User: Which surface does this nanobody cover on its target, the LPS-assembly lipoprotein LptE from Halomonadaceae?

Target: MKRRSFISRALILLAATTLLAGCGFQLRGVGDTALDVPAVALSSPSGELRDAVAQALQGAGASLEDDAPLRVNLDEEQIRETRLTQGSSGNQQRRLTLTVPFSVQRSEDNAYLLDQQTLEASTNLTVDNDNLLSQDELRNEALASLRQEAARQLVDRLRALETP

Starting nanobody: EVQLLESGGGEVQPGGSLRLSCAASGFAVSLYAVHWYRQAPGKQREWVSTILYLGIQLYASSVKGRFTISRDNAKNTLYLQMSSLRAEDTAVYYCAKRIYGPFVPLDSFYWGQGTLVTVKP

In silico complex, binder last:
Amino acid sequence: MKRRSFISRALILLAATTLLAGCGFQLRGVGDTALDVPAVALSSPSGELRDAVAQALQGAGASLEDDAPLRVNLDEEQIRETRLTQGSSGNQQRRLTLTVPFSVQRSEDNAYLLDQQTLEASTNLTVDNDNLLSQDELRNEALASLRQEAARQLVDRLRALETP
Amino acid sequence: EVQLLESGGGEVQPGGSLRLSCAASGFAVSLYAVHWYRQAPGKQREWVSTILYLGIQLYASSVKGRFTISRDNAKNTLYLQMSSLRAEDTAVYYCAKRIYGPFVPLDSFYWGQGTLVTVKP
Repeated sequence: MKRRSFISRALILLAATTLLAGCGFQLRGVGDTALDVPAVALSSPSGELRDAVAQALQGAGASLEDDAPLRVNLDEEQIRETRLTQGSSGNQQRRLTLTVPFSVQRSEDNAYLLDQQTLEASTNLTVDNDNLLSQDELRNEALASLRQEAARQLVDRLRALETP
Repeated sequence: EVQLLESGGGEVQPGGSLRLSCAASGFAVSLYAVHWYRQAPGKQREWVSTILYLGIQLYASSVKGRFTISRDNAKNTLYLQMSSLRAEDTAVYYCAKRIYGPFVPLDSFYWGQGTLVTVKP
């Protein structure tokens, strides 16, 4: 009996936390970060970056439509890994950099509103050279985080066209 | 205290022209995106046009080439010049400004009262 009340409160807190997550953290789903354009066309290679960008655009209030007034063109993501520490044993520091070339066009006349632009995000990670499974997991988590950051930067670049 | 007041609607024959006005108060039209929407009888409200902060003009595909959005910053007024009007342009036209803020739903706008445009057959 008492455990049902606790579970109900936990679900309400989880729902409230989700509603608050849009206040400028990773995905902004409240009006503070809203895009004014109603729709965006997204031209991008399929994959996790496209999914992250699509989710960020939708979380900012834009629908994804082929005949939208703006078209976002994403090129293939570029991943660079730089070794920061010397030696081959124990924990190693690496920097993972994600770069995404992009442009934004007005669909009416194909005019470039943003051209030859780049989204760039980096993070450092510590990997254990003696645990290859841990390395893959940490790298994949870092890449997912970098893709979400690049998506957030894209939304911010679109907002700069709409408001000061 | 944002207020939007549309005017300039009326009846017109196909191929005709109208200019809609939206007098804004409580914000500067030069500093925010401002929009035109329309709602035909029995249909959902649809986006028509937007002018962005830097003056970039955006149009729905259904009105591209026929409608022109503009603003007069000194009068704090948004305009929609409509030409080559068609029967399917018959609707109540609204100007709109998005409401920004934490905990404000994404679909939150200030709306005017609307102005009716009727294109007679």

Model: All structures and binding effects here are predicted from modelled interfaces, not measured. Numbering is sequential along each chain rather than by an antibody scheme.

The nanobody's CDR3 lies along target Gly29 to Asp36, where binder Arg98 forms a salt bridge with Asp36. CDR2 covers the target's C-terminal end, Leu161 to Pro164, and reaches a patch around target Pro69, Arg106 and Glu108. Each variant is compared with the parent sequence, meaning the best design so far.

User: Is Q57W likely to make the binder stickier toward the target?

Model: Yes, likely stickier. Binder Gln57, in CDR2, offers only a backbone hydrogen bond to target Arg106. Tryptophan keeps that bond and rests against target Arg106 and Glu108. Its broad ring probably suits those long side chains, outweighing lost contacts that include a hydrogen bond from binder Lys64. Q57W joins the parent sequence.

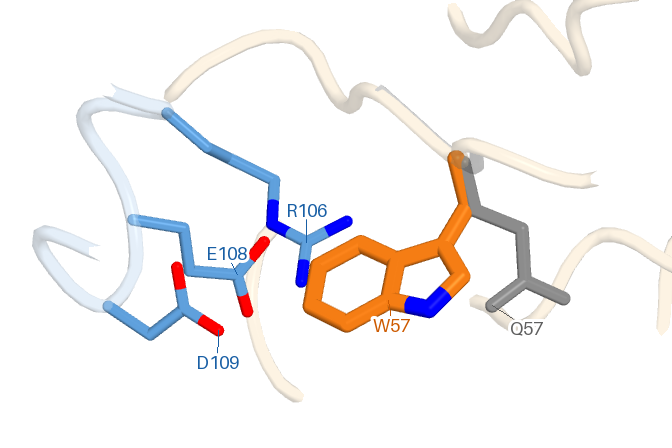
Q57W beside target Arg106, Glu108 and Asp109, with the old side chain gray, the new one orange and target residues blue. The close-ups each come from a single predicted structure, whose polar contacts are dashed; the description keeps to bonds found in a majority of the models.

User: Is F103Y a neutral change as far as predicted binding goes?

Model: Yes, it is predicted to be neutral. Binder Phe103, in CDR3, only grazes target Val30, and tyrosine finds no lasting partner for its added hydroxyl. Neighbouring residues gain backbone hydrogen bonds to target Gly31 and Asp32 without a net benefit, so the parent sequence stays.

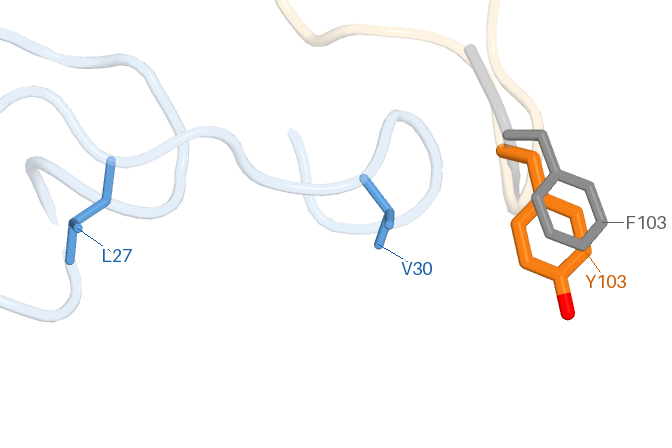
F103Y with target Leu27 and Val30.

User: Comment on whether Y53D with F103G favours or disfavours modelled binding.

Model: The pair is predicted to disfavour binding strongly. Binder Tyr53, in CDR2, lies against target Leu161 through Pro164, whereas binder Phe103 is peripheral. The variant cannot be placed reliably, so its contacts are unknown. Aspartate might repel target Glu162, and glycine might loosen CDR3, but the effects cannot be separated. Neither is kept.

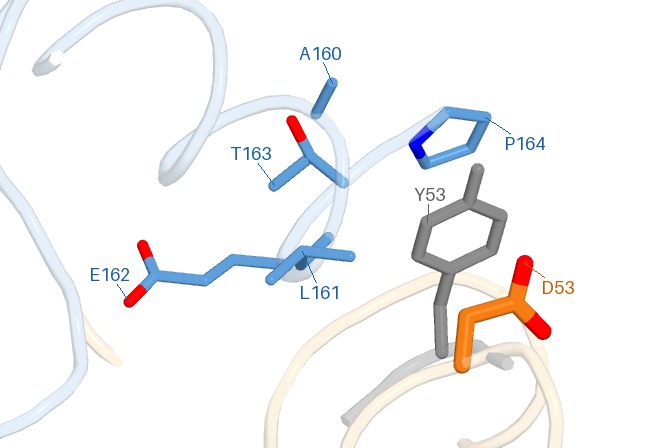
Y53D overlaid on the parent's pose, with target Ala160 to Pro164.

User: Is Y100R likely to make the binder stickier?

Model: Yes, tighter binding is expected. Binder Tyr100, in CDR3, hydrogen-bonds to target Asp36 and touches Thr163. Arginine forms salt bridges with target Asp36 and Glu162 and hydrogen-bonds to the backbone of Gly31 and Ala34, while binder His35 gains a bond to Asp36. A positive charge seems to suit this acidic spot despite target Arg159 nearby. Y100R is carried forward.

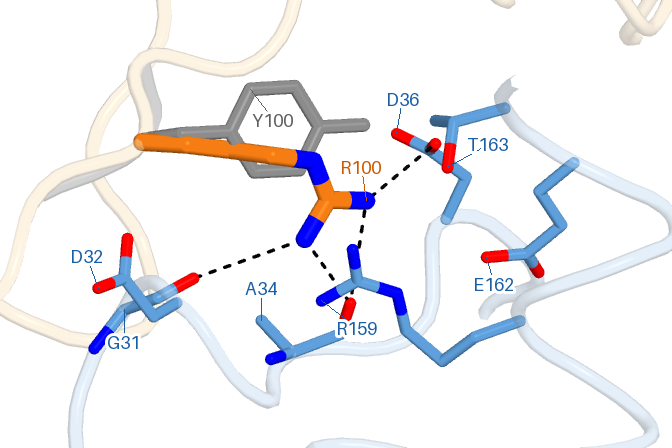
Y100R among target Gly31, Ala34, Asp36, Arg159 and Glu162.

User: Would V104K be expected to be neutral?

Model: Yes, neutral in the prediction. Binder Val104, in CDR3, shares a backbone hydrogen bond with target Gly31, while lysine makes no stable contact. That bond appears dispensable, and the parent sequence keeps valine.

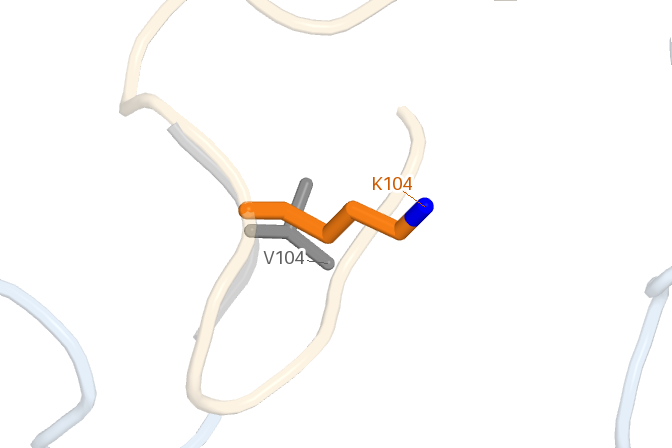
V104K, with the parent binder overlaid on the variant's pose.

User: Does P102D favour or disfavour predicted binding?

Model: It is predicted to do neither. Binder Pro102, in CDR3, brushes target Val30 and Asp32. Aspartate puts a like charge near Asp32, perhaps tolerated because water screens charges at the rim of an interface. Proline stays.

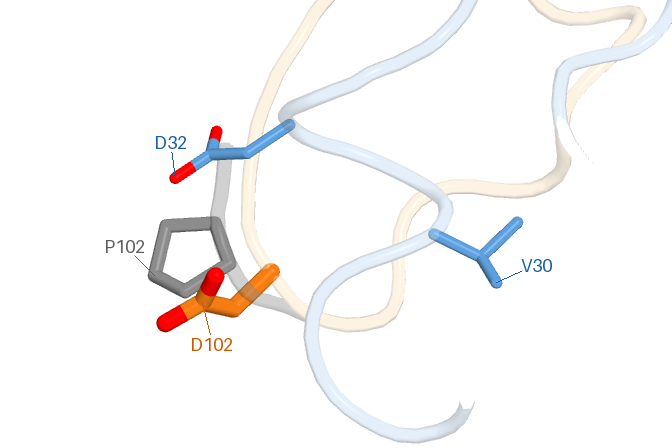
P102D near target Val30 and Asp32.

User: Is R100W likely to make the binder stickier?

Model: No, likely far less sticky. Tryptophan leans on target Ala34 and Asp36 but gives up arginine's salt bridges and hydrogen bonds, and binder Arg98 loses contact with target Ala34. A bulky ring may fit poorly here while replacing none of those polar interactions. Arginine remains.

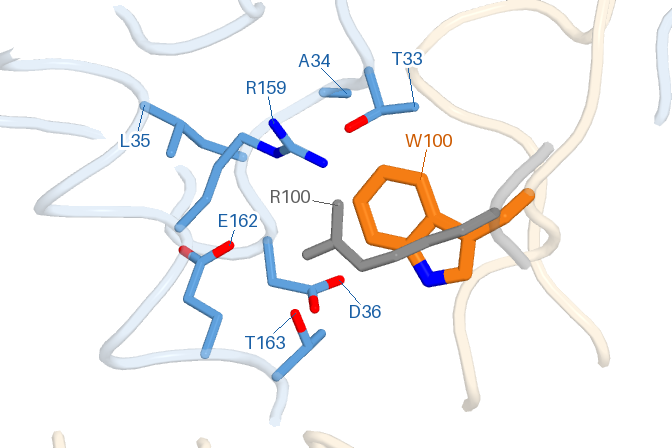
R100W with target Ala34, Asp36 and Glu162.

User: Is L52I with F103N a neutral change in the model?

Model: No, it is predicted to be detrimental. Binder Leu52, in CDR2, sits against target Leu161 and Glu162, as does isoleucine. Binder Asn103 loses only phenylalanine's faint touch on target Val30. These contacts do not explain the decline, and both substitutions are dropped.

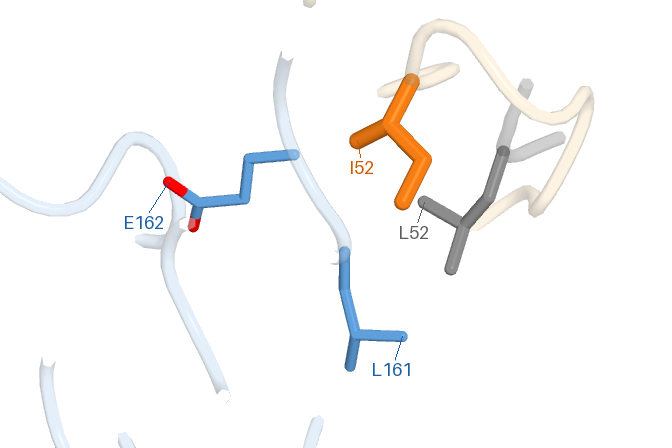
L52I beside target Leu161 and Glu162.

User: Comment on whether Y53N with P102R favours or disfavours modelled binding.

Model: It disfavours binding in the model. Binder Asn53 still meets target Glu162 through Pro164 and adds a hydrogen bond to the Thr163 backbone, but loses tyrosine's contact with Leu161. Binder Arg102, like proline, hardly reaches the target. Reduced packing may matter, though neither substitution is isolated. The parent sequence stands.

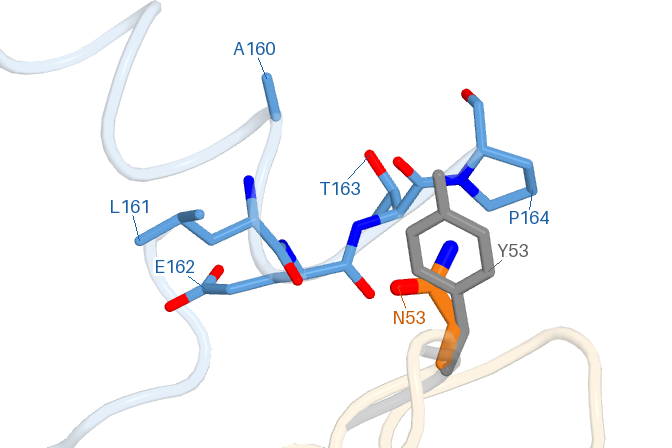
Y53N alongside target Ala160 to Pro164.

User: Are L52D and L58I together likely to make the binder stickier?

Model: No, likely much less sticky. In the parent's CDR2, Leu52 meets target Leu161 and Glu162, and Leu58 nestles against target Pro69, Leu70 and Arg106. No trustworthy arrangement emerges for the variant. An acid beside target Glu162 is a plausible cause, but altered branching at binder position 58 could contribute. Both leucines stay.

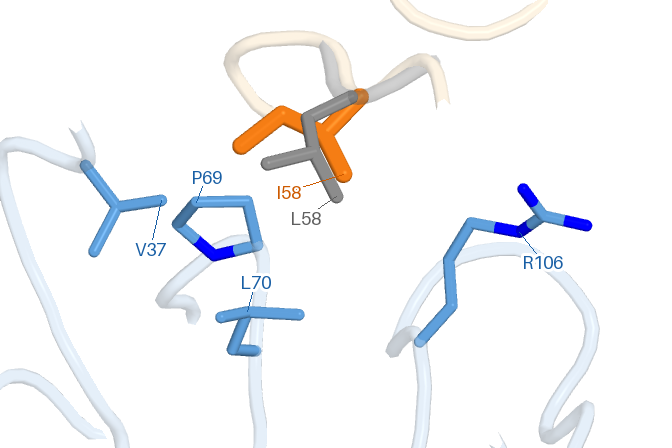
L58I overlaid on the parent's pose, with target Val37, Pro69, Leu70 and Arg106.

User: Is L52N neutral for predicted binding?

Model: No, it is predicted to be highly detrimental. Asparagine trades leucine's packing on target Leu161 and Glu162 for a hydrogen bond to the Leu161 backbone. Binder Tyr53 gains hydrogen bonds too, but loses its packing on target Leu161, and binder Ala33 and His35 lose interactions with target Asp36. The new bonds apparently cannot replace leucine's nonpolar fit, so the variant is set aside.

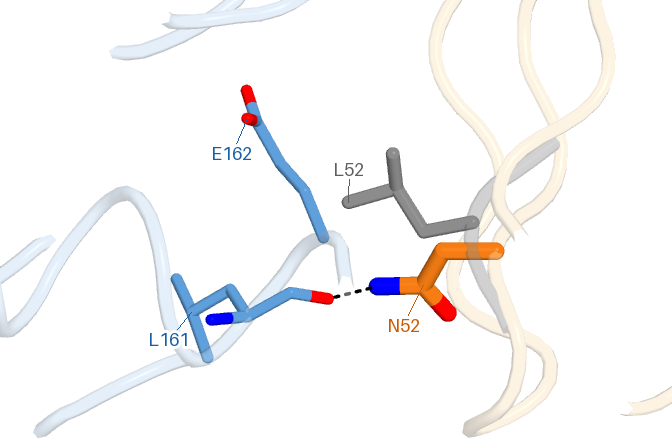
L52N with target Leu161 and Glu162.

User: Does Y53G with L54N favour or disfavour modelled binding?

Model: It favours binding in the model. Binder Gly53 gives up the ring's packing but forms a backbone-to-backbone hydrogen bond with target Glu162. Where binder Leu54 has no lasting contact, asparagine bonds to the backbone of target Leu161 and touches Thr163. Binder Ile56 also takes over from Leu52 against target Leu161.

Glycine may let CDR2 settle against the target's main chain, though the credit belongs to the pair. Both enter the parent sequence.

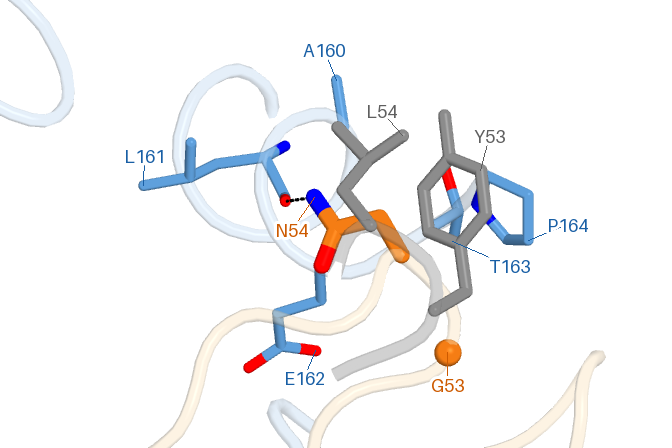
Y53G and L54N beside target Ala160 to Pro164.

User: Is P102A likely to make the binder stickier?

Model: No, likely unchanged. Binder Pro102 skims target Val30, and alanine has no steady partner, although binder Phe103 now meets target Phe25. Proline's rigidity seems unnecessary here, but the parent sequence stays as it is.

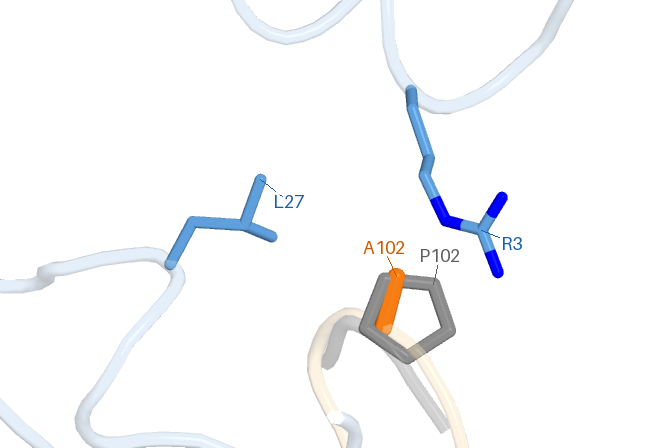
P102A with target Arg3 and Leu27, the parent binder overlaid on the variant's pose.

User: Is L52I on its own expected to be neutral?

Model: No, the prediction is that it's detrimental. Both side chains touch target Glu162, and the only other difference in contacts is that binder Arg100 comes near the like-charged target Arg159. The contacts give no clear explanation, though isoleucine's branching next to the backbone may fit less well. Leucine is retained.

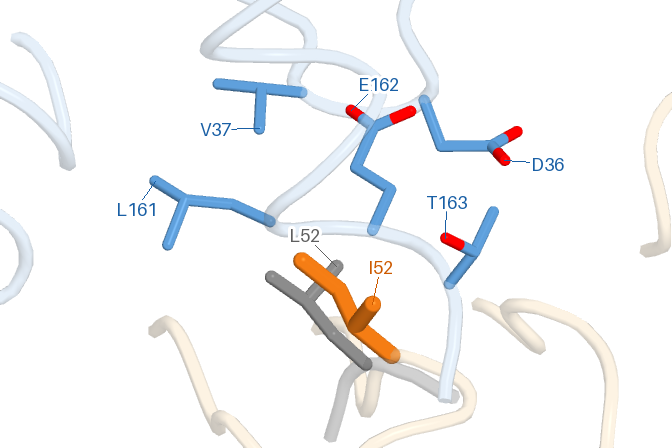
L52I among target Asp36, Val37, Leu161 and Glu162.

User: Comment on whether N54S with R100F favours or disfavours predicted binding.

Model: It is predicted to do neither. Binder Ser54 preserves asparagine's contacts and adds a backbone hydrogen bond with target Glu162. Binder Phe100 rests on target Ala34 and Asp36, replacing arginine's hydrogen bond and salt bridge to them. A gain from serine could offset a loss from phenylalanine, or both could be harmless. Either way, arginine is not indispensable in this setting. Neither substitution is adopted.

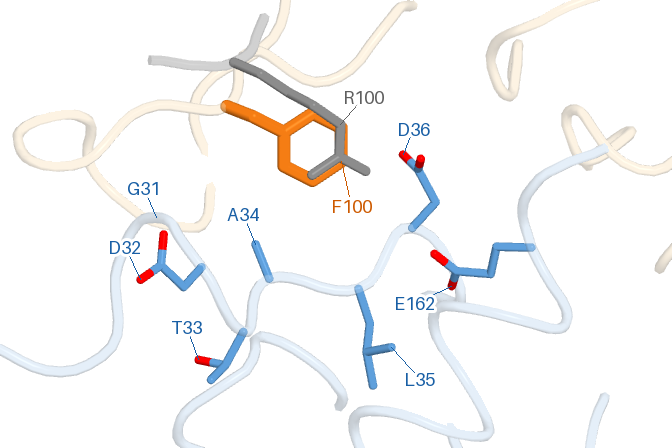
R100F near target Ala34, Asp36 and Glu162.

User: Is L52D with F103N likely to make the binder stickier?

Model: No, likely far less sticky. Binder Leu52 lies against target Glu162, while binder Phe103 has no stable contact. The variant yields no dependable binding position. Aspartate is the likelier cause, given its acidic neighbour and the result for L52N, but this pair does not prove it. The parent sequence is unchanged.

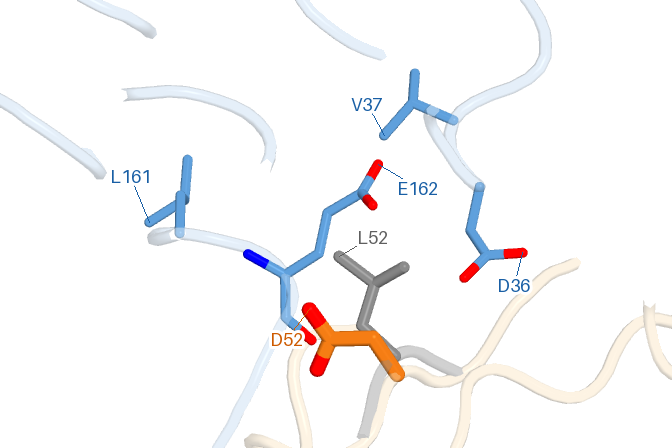
L52D overlaid on the parent's pose, with target Asp36, Val37, Leu161 and Glu162.

User: Is S30R a neutral change in the model?

Model: Yes, it is computed to be neutral. Serine and arginine at this CDR1 position both only graze target Pro164, so the added charge finds no partner. Binder Lys64 regains a hydrogen bond to the backbone of target Glu108 without evident benefit. Serine stays.

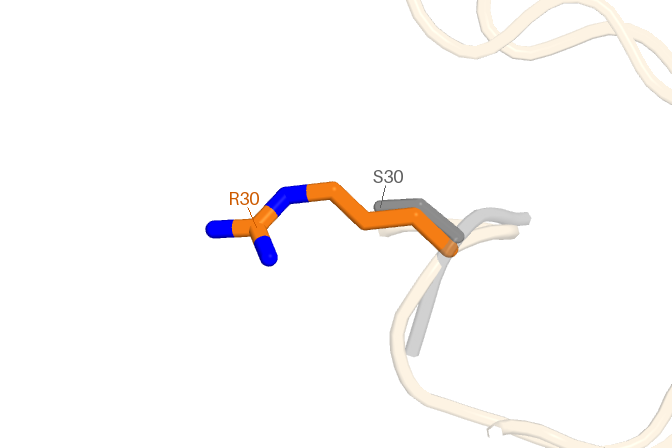
The S30R substitution in the binder.

User: Does S30L with P102S favour or disfavour modelled binding?

Model: It does neither in the model. Binder Leu30 loses serine's glancing contact with target Pro164. Binder Ser102 hydrogen-bonds to target Asp32 through both backbone and side chain, where proline merely brushes Val30. Such bonds at the rim may be worth little more than bonds to water. Neither is carried forward.

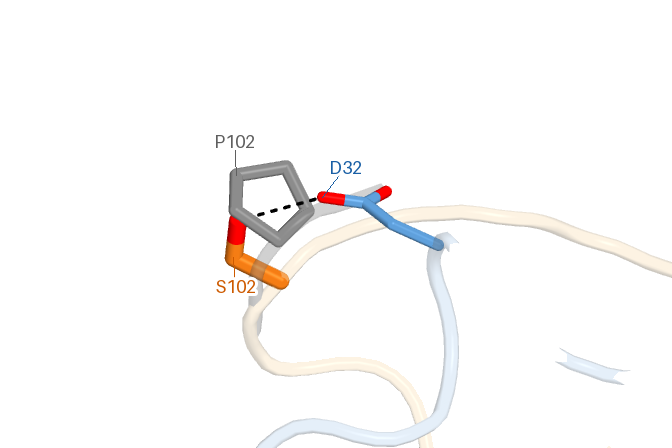
P102S beside target Asp32.

User: Which design comes out best overall?

Model: The one carrying Y53G, L54N, Q57W and Y100R. It is predicted to bind far better than the starting nanobody, and its interface is modelled with confidence.

Final nanobody: EVQLLESGGGEVQPGGSLRLSCAASGFAVSLYAVHWYRQAPGKQREWVSTILGNGIWLYASSVKGRFTISRDNAKNTLYLQMSSLRAEDTAVYYCAKRIRGPFVPLDSFYWGQGTLVTVKP

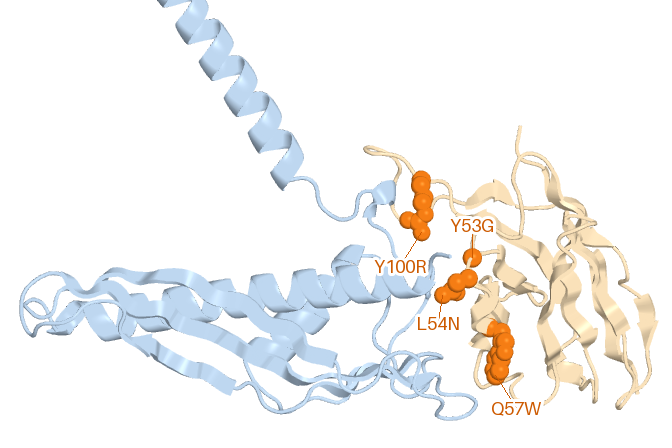
The whole final complex, with the target pale blue, the binder pale orange and side chains that differ from the start as orange spheres.

User: What does this target want from a binder?

Model: The predictions favour hydrogen-bond donors and positive charge around target Asp36, supplied by binder His35, Arg98 and Arg100. Near target Arg106 and Glu108, they favour a broad aromatic side chain at binder position 57, with binder Leu58 and Trp47 covering the patch around target Pro69. At the target's C-terminal end, they favour binder Leu52 for packing, and glycine at 53 paired with a small polar residue at 54 to bond with the target's backbone.

They argue against replacing binder Leu52 with a polar or acidic residue, or even isoleucine, and against tryptophan at 100, although phenylalanine is tolerated there alongside Ser54. Aspartate or asparagine at 53 is suspect, but only on the evidence of paired substitutions. Binder positions 30 and 102 to 104 lie at the margin, where none of the substitutions tried improves predicted binding.